The starting design is a 125-residue nanobody that sits against archaeal ribonuclease P protein component 2, mainly through its CDR3 loop with help from CDR2. All structures and binding effects here are computed predictions, with no experimental measurement behind them.

Target sequence: MKPMLPTLKEKKRYIVFEIISDEKISSILAKKTISDDCLKFLGELGVSRSGLMIISDQFKDNIGIVKANNKYVDEVKTALSLIKKIDNKKVIVNTIGVSGTLKKAKIKFIEKMEAK

Starting nanobody: QVQLVESGGGSVQAGGSLRLSCAASGKIFGFSAVGWFRQAPGKEREGVAALRTLGGTTYYADSVKGRFTVSLDNAKNTVYLQMNSLKPEDTALYYCAARRGYTPNLLSVEAYNYWGQGTQVTVSA

Predicted complex (target, then binder):
């Protein structure tokens, strides 16, 4: 049985993104589009290596969070930025911030917007 | 940190015009919506005009429709409020505001996360 050591040392990052759109985007549609487009842009190996995971229960009002290995954050941010349409409607996907924990991502980039 | 700075306020007689500007420290297109709000002494802050940054759809309070125009100049990274046919009841402190994320109600104060300090508009009879 081979050792599993290399993957045990990889750190995760939480990438907060916004979908700028004239419409409210459902969590289901956002997850499908991000999954499909990131697979297209990164390939199966890129998705696997990045550990890309959409945190669907945190998606609200066109703001969401994806989780990825720290070594692949820039590739994931780039793949997100290449999404140009959702359900055949124009969008812009921006990264708001990156944090090391889900709690910090929420406090720094989601709850801070609500604190005003 | 995002900073919004309004300018263009002042005093004008009824029937006159003013153009307010709102500049942001970051890209204005990084927000999903930008709005103009106002607060007269002793009154609650109210929505005046707003736009969605991607598609450019605009929204106006009934009291200003046909007189005020909100617009976005992406090249200058500035949102404008053109105010024509001004009335004394338009006298207020005018605020620029912006939000991230989606809302169906762009004229609601609660919908906005980032606020400027305001610019005074005074309309004499």
């Amino acid at each position: 049985m081979k050792p599993m050591l290399p993957t045990l040392k990889e750190k995760k990052r939480y990438i907060v993104f916004e979908i700028i759109s004239d419409e409210k985007i459902s969590s289901i549609l956002a997850k499908k589009t991000i999954s499909d487009d990131c697979l297209k842009f990164l390939g199966e190996l890129g998705v696997s290596r990045s550990g890309l995971m959409i945190i669907s229960d945190q998606f609200k009002d066109n703001i969401g969070i994806v989780k990825a290995n720290n070594k692949y954050v820039d590739e994931v941010k780039t793949a997100l930025s290449l999404i140009k349409k959702i359900d055949n409607k124009k969008v812009i996907v921006n990264t708001i911030g990156v944090s090391g924990t889900l709690k910090k991502a929420k406090i720094k980039f989601i709850e801070k917007m609500e604190a005003k | 940190q995002v900073q919004l700075v309004e300018s263009g306020g002042g005093s004008v007689q009824a029937g006159g015009s003013l153009r307010l500007s709102c500049a942001a420290s970051g890209k204005i297109f990084g927000f999903s919506a930008v709005g103009w709000f106002r607060q007269a002494p002793g009154k609650e802050r109210e929505g005046v005009a707003a736009l969605r940054t991607l598609g450019g759809t605009t929204y106006y309070a009934d009291s200003v429709k046909g007189r005020f125009t909100v617009s976005l100049d992406n090249a200058k990274n500035t949102v404008y409020l053109q105010m024509n046919s001004l009335k004394p009841e338009d006298t207020a402190l005018y605020y620029c505001a912006a939000r991230r994320g989606y809302t169906p109600n762009l004229l609601s104060v609660e919908a906005y996360n980032y606020w400027g300090q305001g610019t005074q508009v005074t309309v004499s009879a």

Numbering runs sequentially along each chain, without an antibody numbering scheme. In CDR3, the binder's Arg100, Gly101 and Tyr102 reach from the target's strand residues Glu18 and Ile96 to its loops around Glu23 and Asp61, while the binder's Asn113 and Tyr114 rest on the target's helical Met113. CDR2 meets the target's Asp22 and a largely hydrophobic patch around Ile20. Each step mutates the running best, which is initially this design.

## Step 1: positions 33 and 100

Q: The binder's Ala33, in CDR1, has no steady contact. Its Arg100 forms a salt bridge with the target's Glu18 and packs on Ile96 and Met113. Estimate whether mutating alanine 33 to aspartate and arginine 100 to histidine improves, impairs or maintains binding.

A: The pair likely maintains predicted binding, and the running best stays. His100 keeps the packing and hydrogen-bonds to Glu18, while Asp33 finds no steady partner. The mutations could each be neutral, or could cancel.

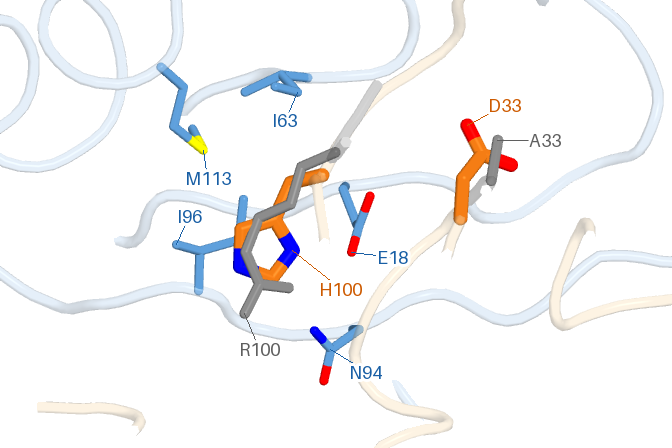
Arginine 100 to histidine and alanine 33 to aspartate, with old side chains gray, new ones orange and target residues, including Glu18, Ile96 and Met113, blue. The close-ups each come from a single predicted structure, whose polar contacts are dashed; only those that persist from model to model count as bonds in the text.

## Step 2: position 54

Q: The binder's Leu54, in CDR2, packs on the target's Ile20, Lys90, Val91 and Ile92. Could you tell me whether leucine 54 to phenylalanine improves affinity?

A: No, predicted affinity drops. Phe54 loses Ile20, and neighboring Gly55 loses its backbone hydrogen bond to the target's Asp22. A flat ring probably fits this patch less well than a branched chain.

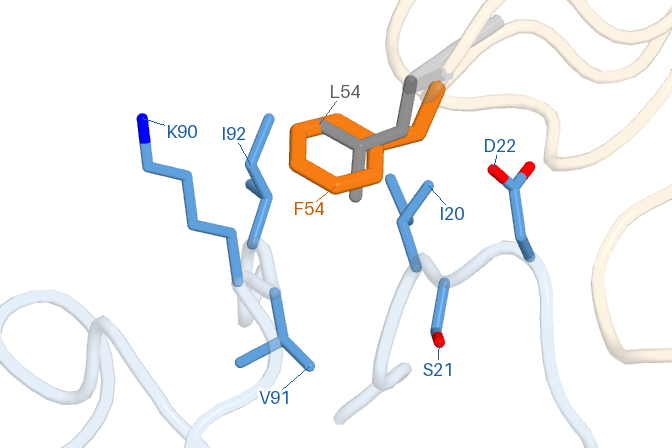
Leucine 54 to phenylalanine, with the target's Ile20, Lys90, Val91 and Ile92.

## Step 3: position 102

Q: The binder's Tyr102 packs on the target's Glu23, Lys24, Asp61 and Asn62, and shares a backbone hydrogen bond with Asp61. Does tyrosine 102 to aspartate cost us anything?

A: Yes, much of the predicted binding is lost, and no reliable pose emerges. Aspartate removes the ring and plausibly brings negative charge too near Glu23 and Asp61.

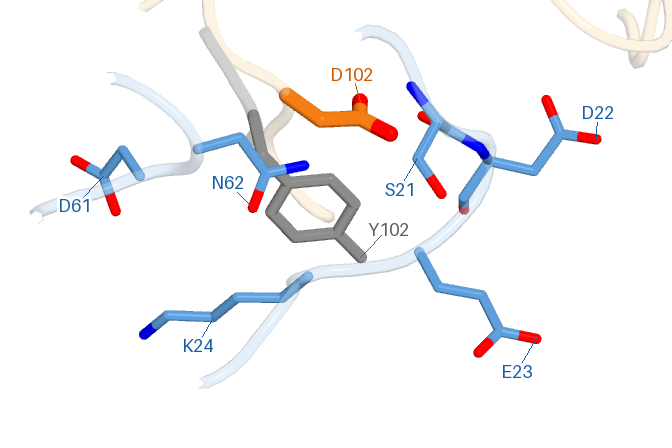
Tyrosine 102 to aspartate, overlaid on the earlier pose, with the target's Glu23, Lys24, Asp61 and Asn62.

## Step 4: positions 29 and 102

Q: The binder's Phe29, in CDR1, grazes the target's Ile20 and Asn94, while Tyr102 lies against the Glu23 and Asp61 loops. What consequence do phenylalanine 29 to arginine and tyrosine 102 to leucine have?

A: Predicted binding becomes far weaker, with no convincing placement on the target. Losing the tyrosine may be enough, but the two effects cannot be separated.

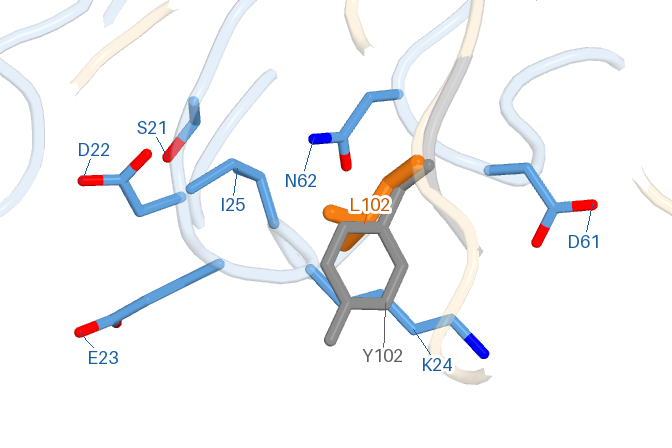
Tyrosine 102 to leucine, overlaid on the earlier pose, with the target's Glu23, Lys24, Asp61 and Asn62.

## Step 5: position 101

Q: The binder's Gly101 hydrogen-bonds through its backbone to the target's Glu18. Would the glycine 101 to serine variant bind better or worse than the running best?

A: Far worse, by prediction, and its pose is uncertain. Even a small side chain may crowd the site or disfavor a backbone shape that glycine allows.

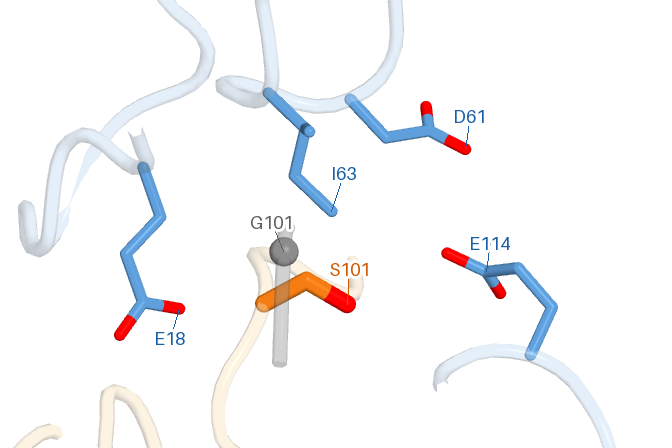
Glycine 101 to serine, with the target's Glu18, Asp61 and Ile63.

## Step 6: position 100

Q: The binder's Arg100 pairs with the target's Glu18 and lies on Ile96 and Met113. Does arginine 100 to histidine, on its own, impair binding?

A: No, it improves predicted binding and becomes the running best. His100 keeps the packing and trades the salt bridge for a hydrogen bond. The binder's Glu110 and Asn113 gain hydrogen bonds to the target's backbone at Lys116 and Lys112, respectively. A ring may suit this partly hydrophobic site, and Asp33 apparently offset the benefit in step 1.

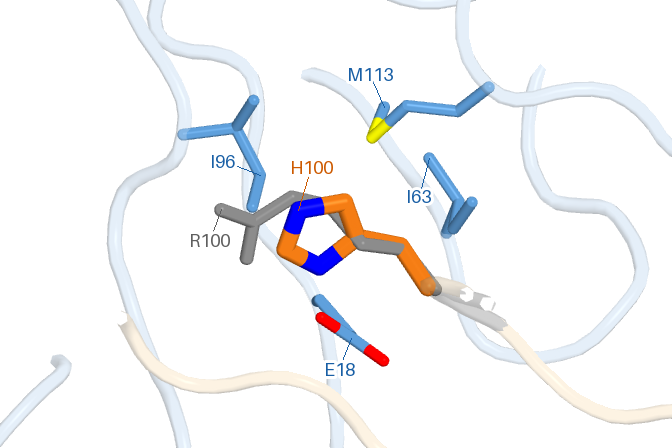
Arginine 100 to histidine, with the target's Glu18, Ile96 and Met113.

## Step 7: positions 52 and 111

Q: The binder's Arg52, in CDR2, packs on the target's Asp22, and its Ala111, in CDR3, brushes the target's Ala115. Estimate how arginine 52 to tyrosine and alanine 111 to tryptophan affect binding.

A: They likely impair it severely, by prediction. Tyr52 and Trp111 make much the same contacts as before. The binder's Thr57 gains a hydrogen bond to Asp22, while Glu110 loses its bond to the target's Lys116. Removing positive charge beside Asp22 may hurt, but so may the tryptophan's bulk.

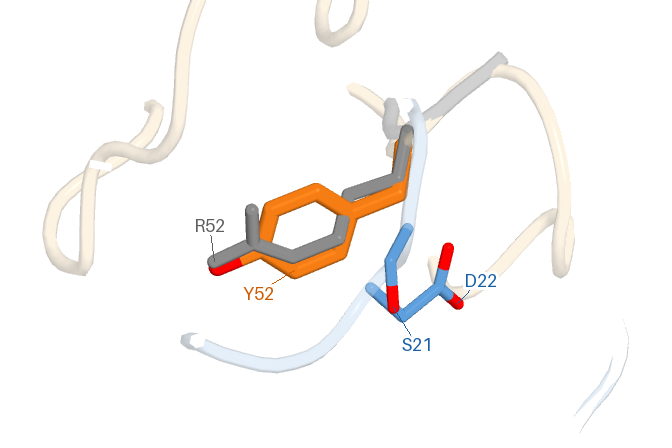
Arginine 52 to tyrosine, with the target's Ser21 and Asp22.

## Step 8: position 52

Q: The binder's Arg52 rests on the target's Asp22. Could you tell me whether arginine 52 to lysine improves affinity?

A: No, computed affinity drops, even though Lys52 forms a salt bridge with Asp22 and a hydrogen bond to its backbone. The binder's Gly55 loses its own bond to Asp22, but the contacts do not clearly explain the decline.

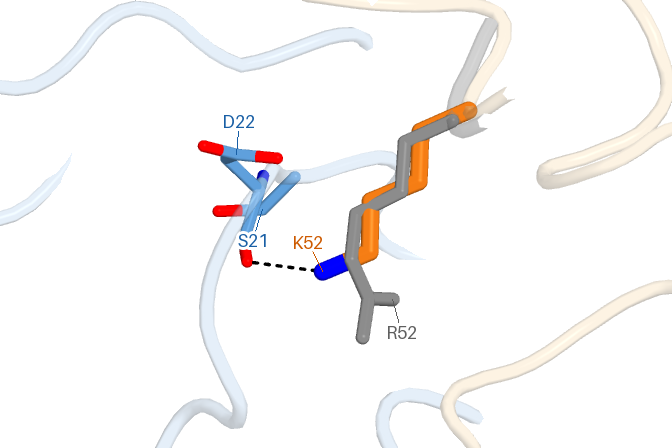
Arginine 52 to lysine, with the target's Ser21 and Asp22.

## Step 9: positions 29 and 113

Q: The binder's Phe29 now has no steady contact. Its Asn113 packs on the target's Met113 and hydrogen-bonds to the backbone of Lys112. Do phenylalanine 29 to serine and asparagine 113 to proline cost us anything?

A: No, the pair gains predicted binding, and both join His100 in the running best. The binder's Pro113 and Tyr114 each pack on the target's Lys112 and Met113, while Ser29 grazes Ile20. The binder's Gly30 gains a backbone hydrogen bond to the target's Asn94, as Gly55 and Glu110 lose theirs. Proline may stiffen CDR3 and serine may let CDR1 settle, but neither can be credited alone.

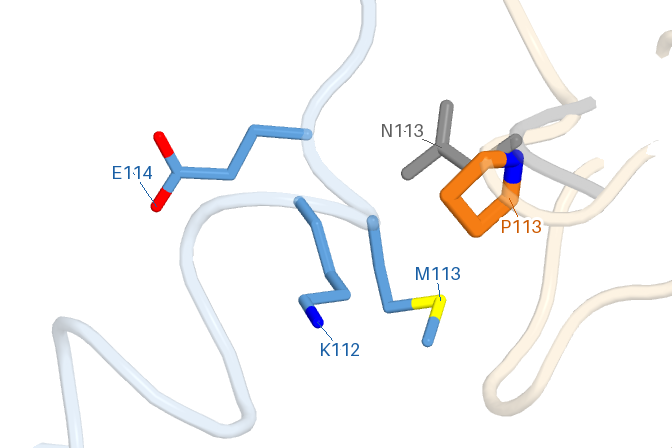
Asparagine 113 to proline, with the target's Lys112, Met113 and Glu114.

## Step 10: position 100

Q: The binder's His100 hydrogen-bonds to the target's Glu18 and packs on Glu18, Ile96 and Met113. What consequence does histidine 100 to tyrosine have?

A: Modelled binding becomes stronger, and Tyr100 enters the running best. It packs on the same three residues without the hydrogen bond. The binder's Arg99 now also packs on the target's Met113 and bonds to its backbone. Covering this surface with a larger ring seems to matter more than pairing with Glu18.

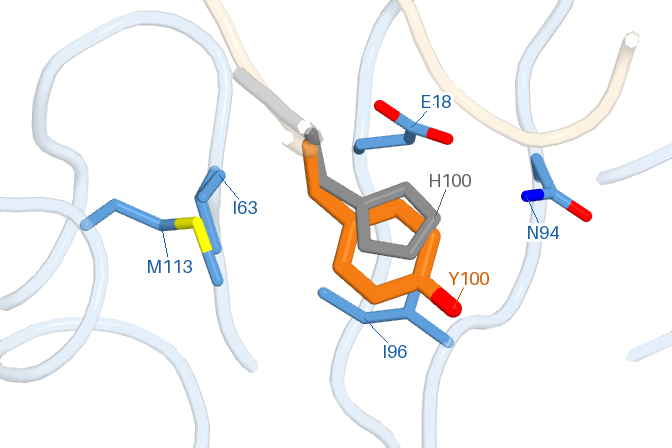
Histidine 100 to tyrosine, with the target's Glu18, Ile96 and Met113.

## Step 11: position 102

Q: The binder's Tyr102 lies against the target's Glu23, Lys24, Asp61 and Asn62. Would the tyrosine 102 to phenylalanine variant bind better or worse than the running best?

A: Far worse, as computed, with no dependable pose. Only the hydroxyl is removed, so it presumably matters among these polar residues, although the hydrogen bond seen for Tyr102 uses its backbone.

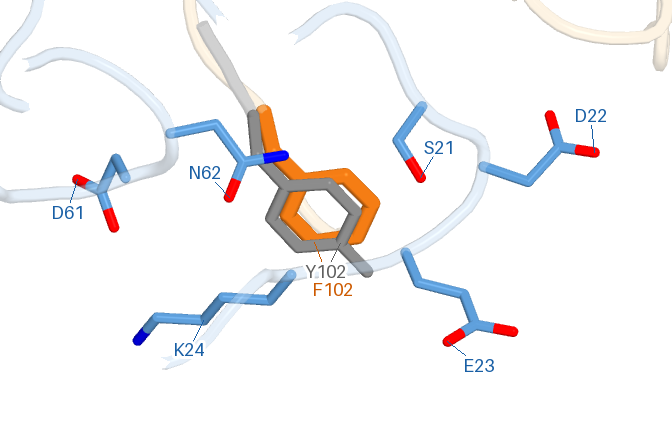
Tyrosine 102 to phenylalanine, overlaid on the earlier pose, with the target's Glu23, Lys24, Asp61 and Asn62.

## Step 12: positions 30 and 100

Q: The binder's Gly30 bonds through its backbone to the target's Asn94, and Tyr100 covers the target's Glu18, Ile96 and Met113. Do glycine 30 to serine and tyrosine 100 to lysine impair binding?

A: Yes, predicted binding is greatly impaired. Ser30 only skims the target, without the Asn94 bond. Lys100 and Arg99 both lack contact with the target's Met113, and Pro113 leaves its Lys112. A slender lysine probably cannot replace the ring, though serine may share the blame.

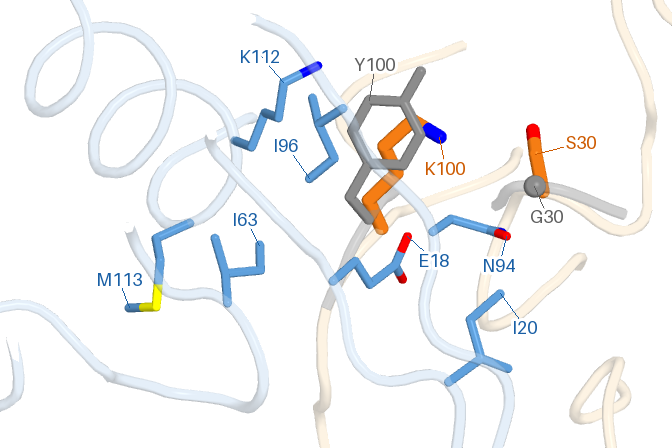
Tyrosine 100 to lysine and glycine 30 to serine, with the target's Glu18, Asn94, Ile96 and Met113.

## Step 13: position 99

Q: The binder's Arg99 packs on the target's Met113 and hydrogen-bonds to its backbone. Estimate whether arginine 99 to valine improves, impairs or maintains binding.

A: It likely impairs predicted binding severely, leaving no trustworthy pose. Valine's short side chain cannot donate that bond, and may also support CDR3 less well.

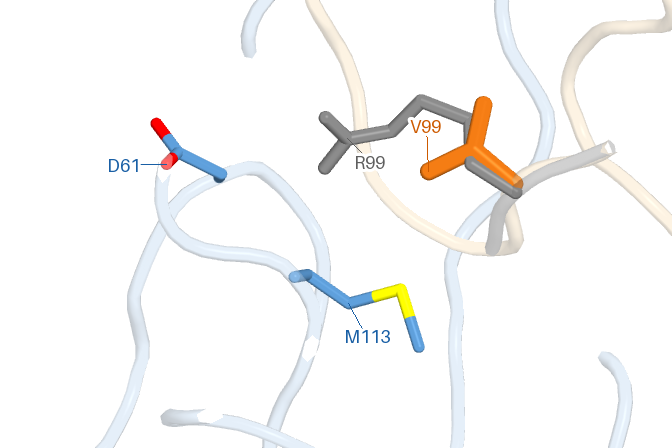
Arginine 99 to valine, overlaid on the earlier pose, with the target's Asp61 and Met113.

## Step 14: positions 100 and 113

Q: The binder's Tyr100 packs on the target's Glu18, Ile96 and Met113, and its Pro113 on the target's Lys112 and Met113. Could you tell me whether tyrosine 100 to histidine and proline 113 to asparagine improve affinity?

A: No, expected affinity drops. His100, Asn113 and Gly55 recover their earlier hydrogen bonds, but Gly30 loses the target's Asn94 and Arg99 loses its Met113. Giving up the larger ring could explain this, as step 10 suggests, so proline's own contribution remains unknown.

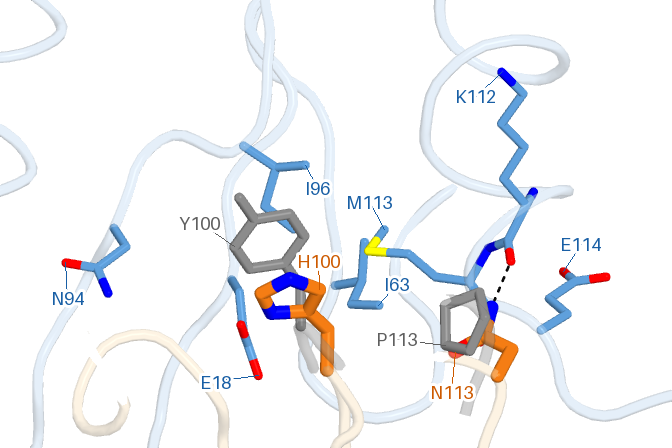
Tyrosine 100 to histidine and proline 113 to asparagine, with the target's Glu18, Ile96, Lys112 and Met113.

## Step 15: position 101

Q: The backbone of the binder's Gly101 bonds to the target's Glu18. Does glycine 101 to arginine cost us anything?

A: Yes, the predicted loss is large, and no clear pose is found. Despite acidic target residues nearby, arginine fares as serine did, suggesting that this position has little tolerance for a side chain.

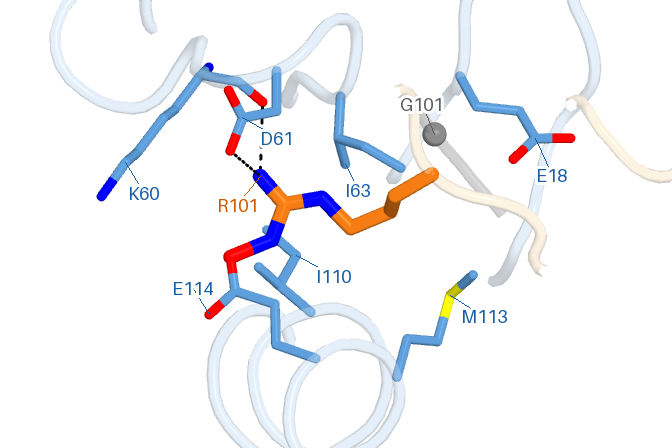
Glycine 101 to arginine, with the target's Glu18, Asp61, Ile63 and Glu114.

## Step 16: positions 54 and 102

Q: The binder's Leu54 sits on the target's Ile20 patch, and Tyr102 on its Glu23 and Asp61 loops. What consequence do leucine 54 to arginine and tyrosine 102 to alanine have?

A: Modelled binding becomes much weaker, without a credible pose. Either the charge on a hydrophobic patch or the missing tyrosine could be responsible.

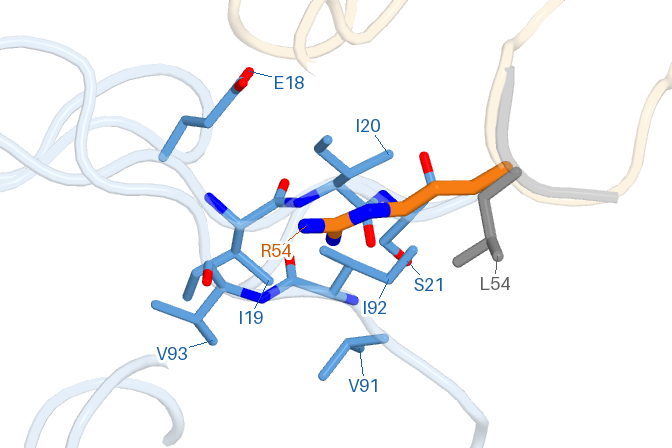
Leucine 54 to arginine, overlaid on the earlier pose, with the target's Ile20, Val91 and Ile92.

## Step 17: position 102

Q: The binder's Tyr102 still contacts the target's Glu23, Lys24, Asp61 and Asn62. With Ser29, Tyr100 and Pro113 present, would the tyrosine 102 to aspartate variant bind better or worse than the running best?

A: Far worse, by prediction, and again without a reliable pose. Gains elsewhere apparently cannot make up for losing this tyrosine.

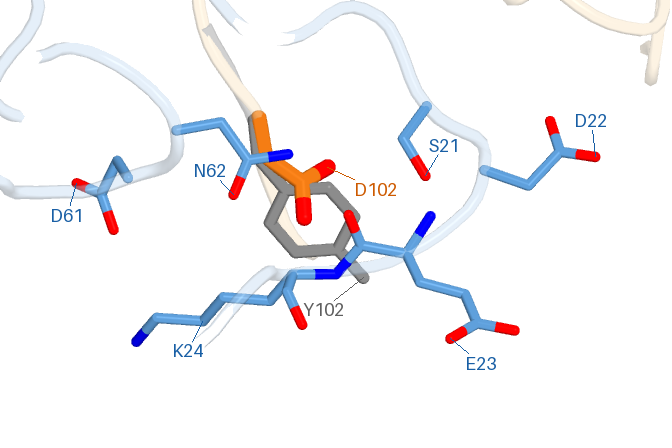
Tyrosine 102 to aspartate, overlaid on the earlier pose, with the target's Glu23, Lys24, Asp61 and Asn62.

## The resulting design

The overall best comes from step 10 and carries phenylalanine 29 to serine, arginine 100 to tyrosine and asparagine 113 to proline. It is predicted to bind far better than the start, with a confidently modelled interface.

Final nanobody: QVQLVESGGGSVQAGGSLRLSCAASGKISGFSAVGWFRQAPGKEREGVAALRTLGGTTYYADSVKGRFTVSLDNAKNTVYLQMNSLKPEDTALYYCAARYGYTPNLLSVEAYPYWGQGTQVTVSA

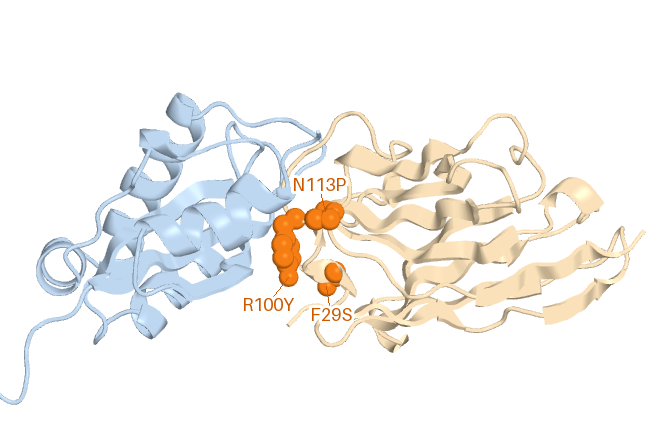
The whole final complex, with the target pale blue, the binder pale orange and side chains that differ from the start as orange spheres.

## What this target wants

The predictions favor an interface carried by binder positions 99 to 102: arginine at 99 to reach the target's Met113, an aromatic ring at 100 (tyrosine over histidine) to cover Glu18, Ile96 and Met113, glycine at 101, and tyrosine, hydroxyl included, at 102 against the polar loops.

Around this core, they favor the binder's Arg52 beside the target's Asp22 and Leu54 on the Ile20 patch. The binder's Pro113 and Tyr114 cover the target's helix, and Gly30 bonds to Asn94, though Pro113 was favored only together with Ser29 and Gly30 was never varied alone.

The predictions argue against adding a side chain at 101, replacing Tyr102, shortening Arg99 or putting a larger ring at 54. They also caution against choosing a residue just for a salt bridge, since designs with one at 52 or 100 fare worse than alternatives without it.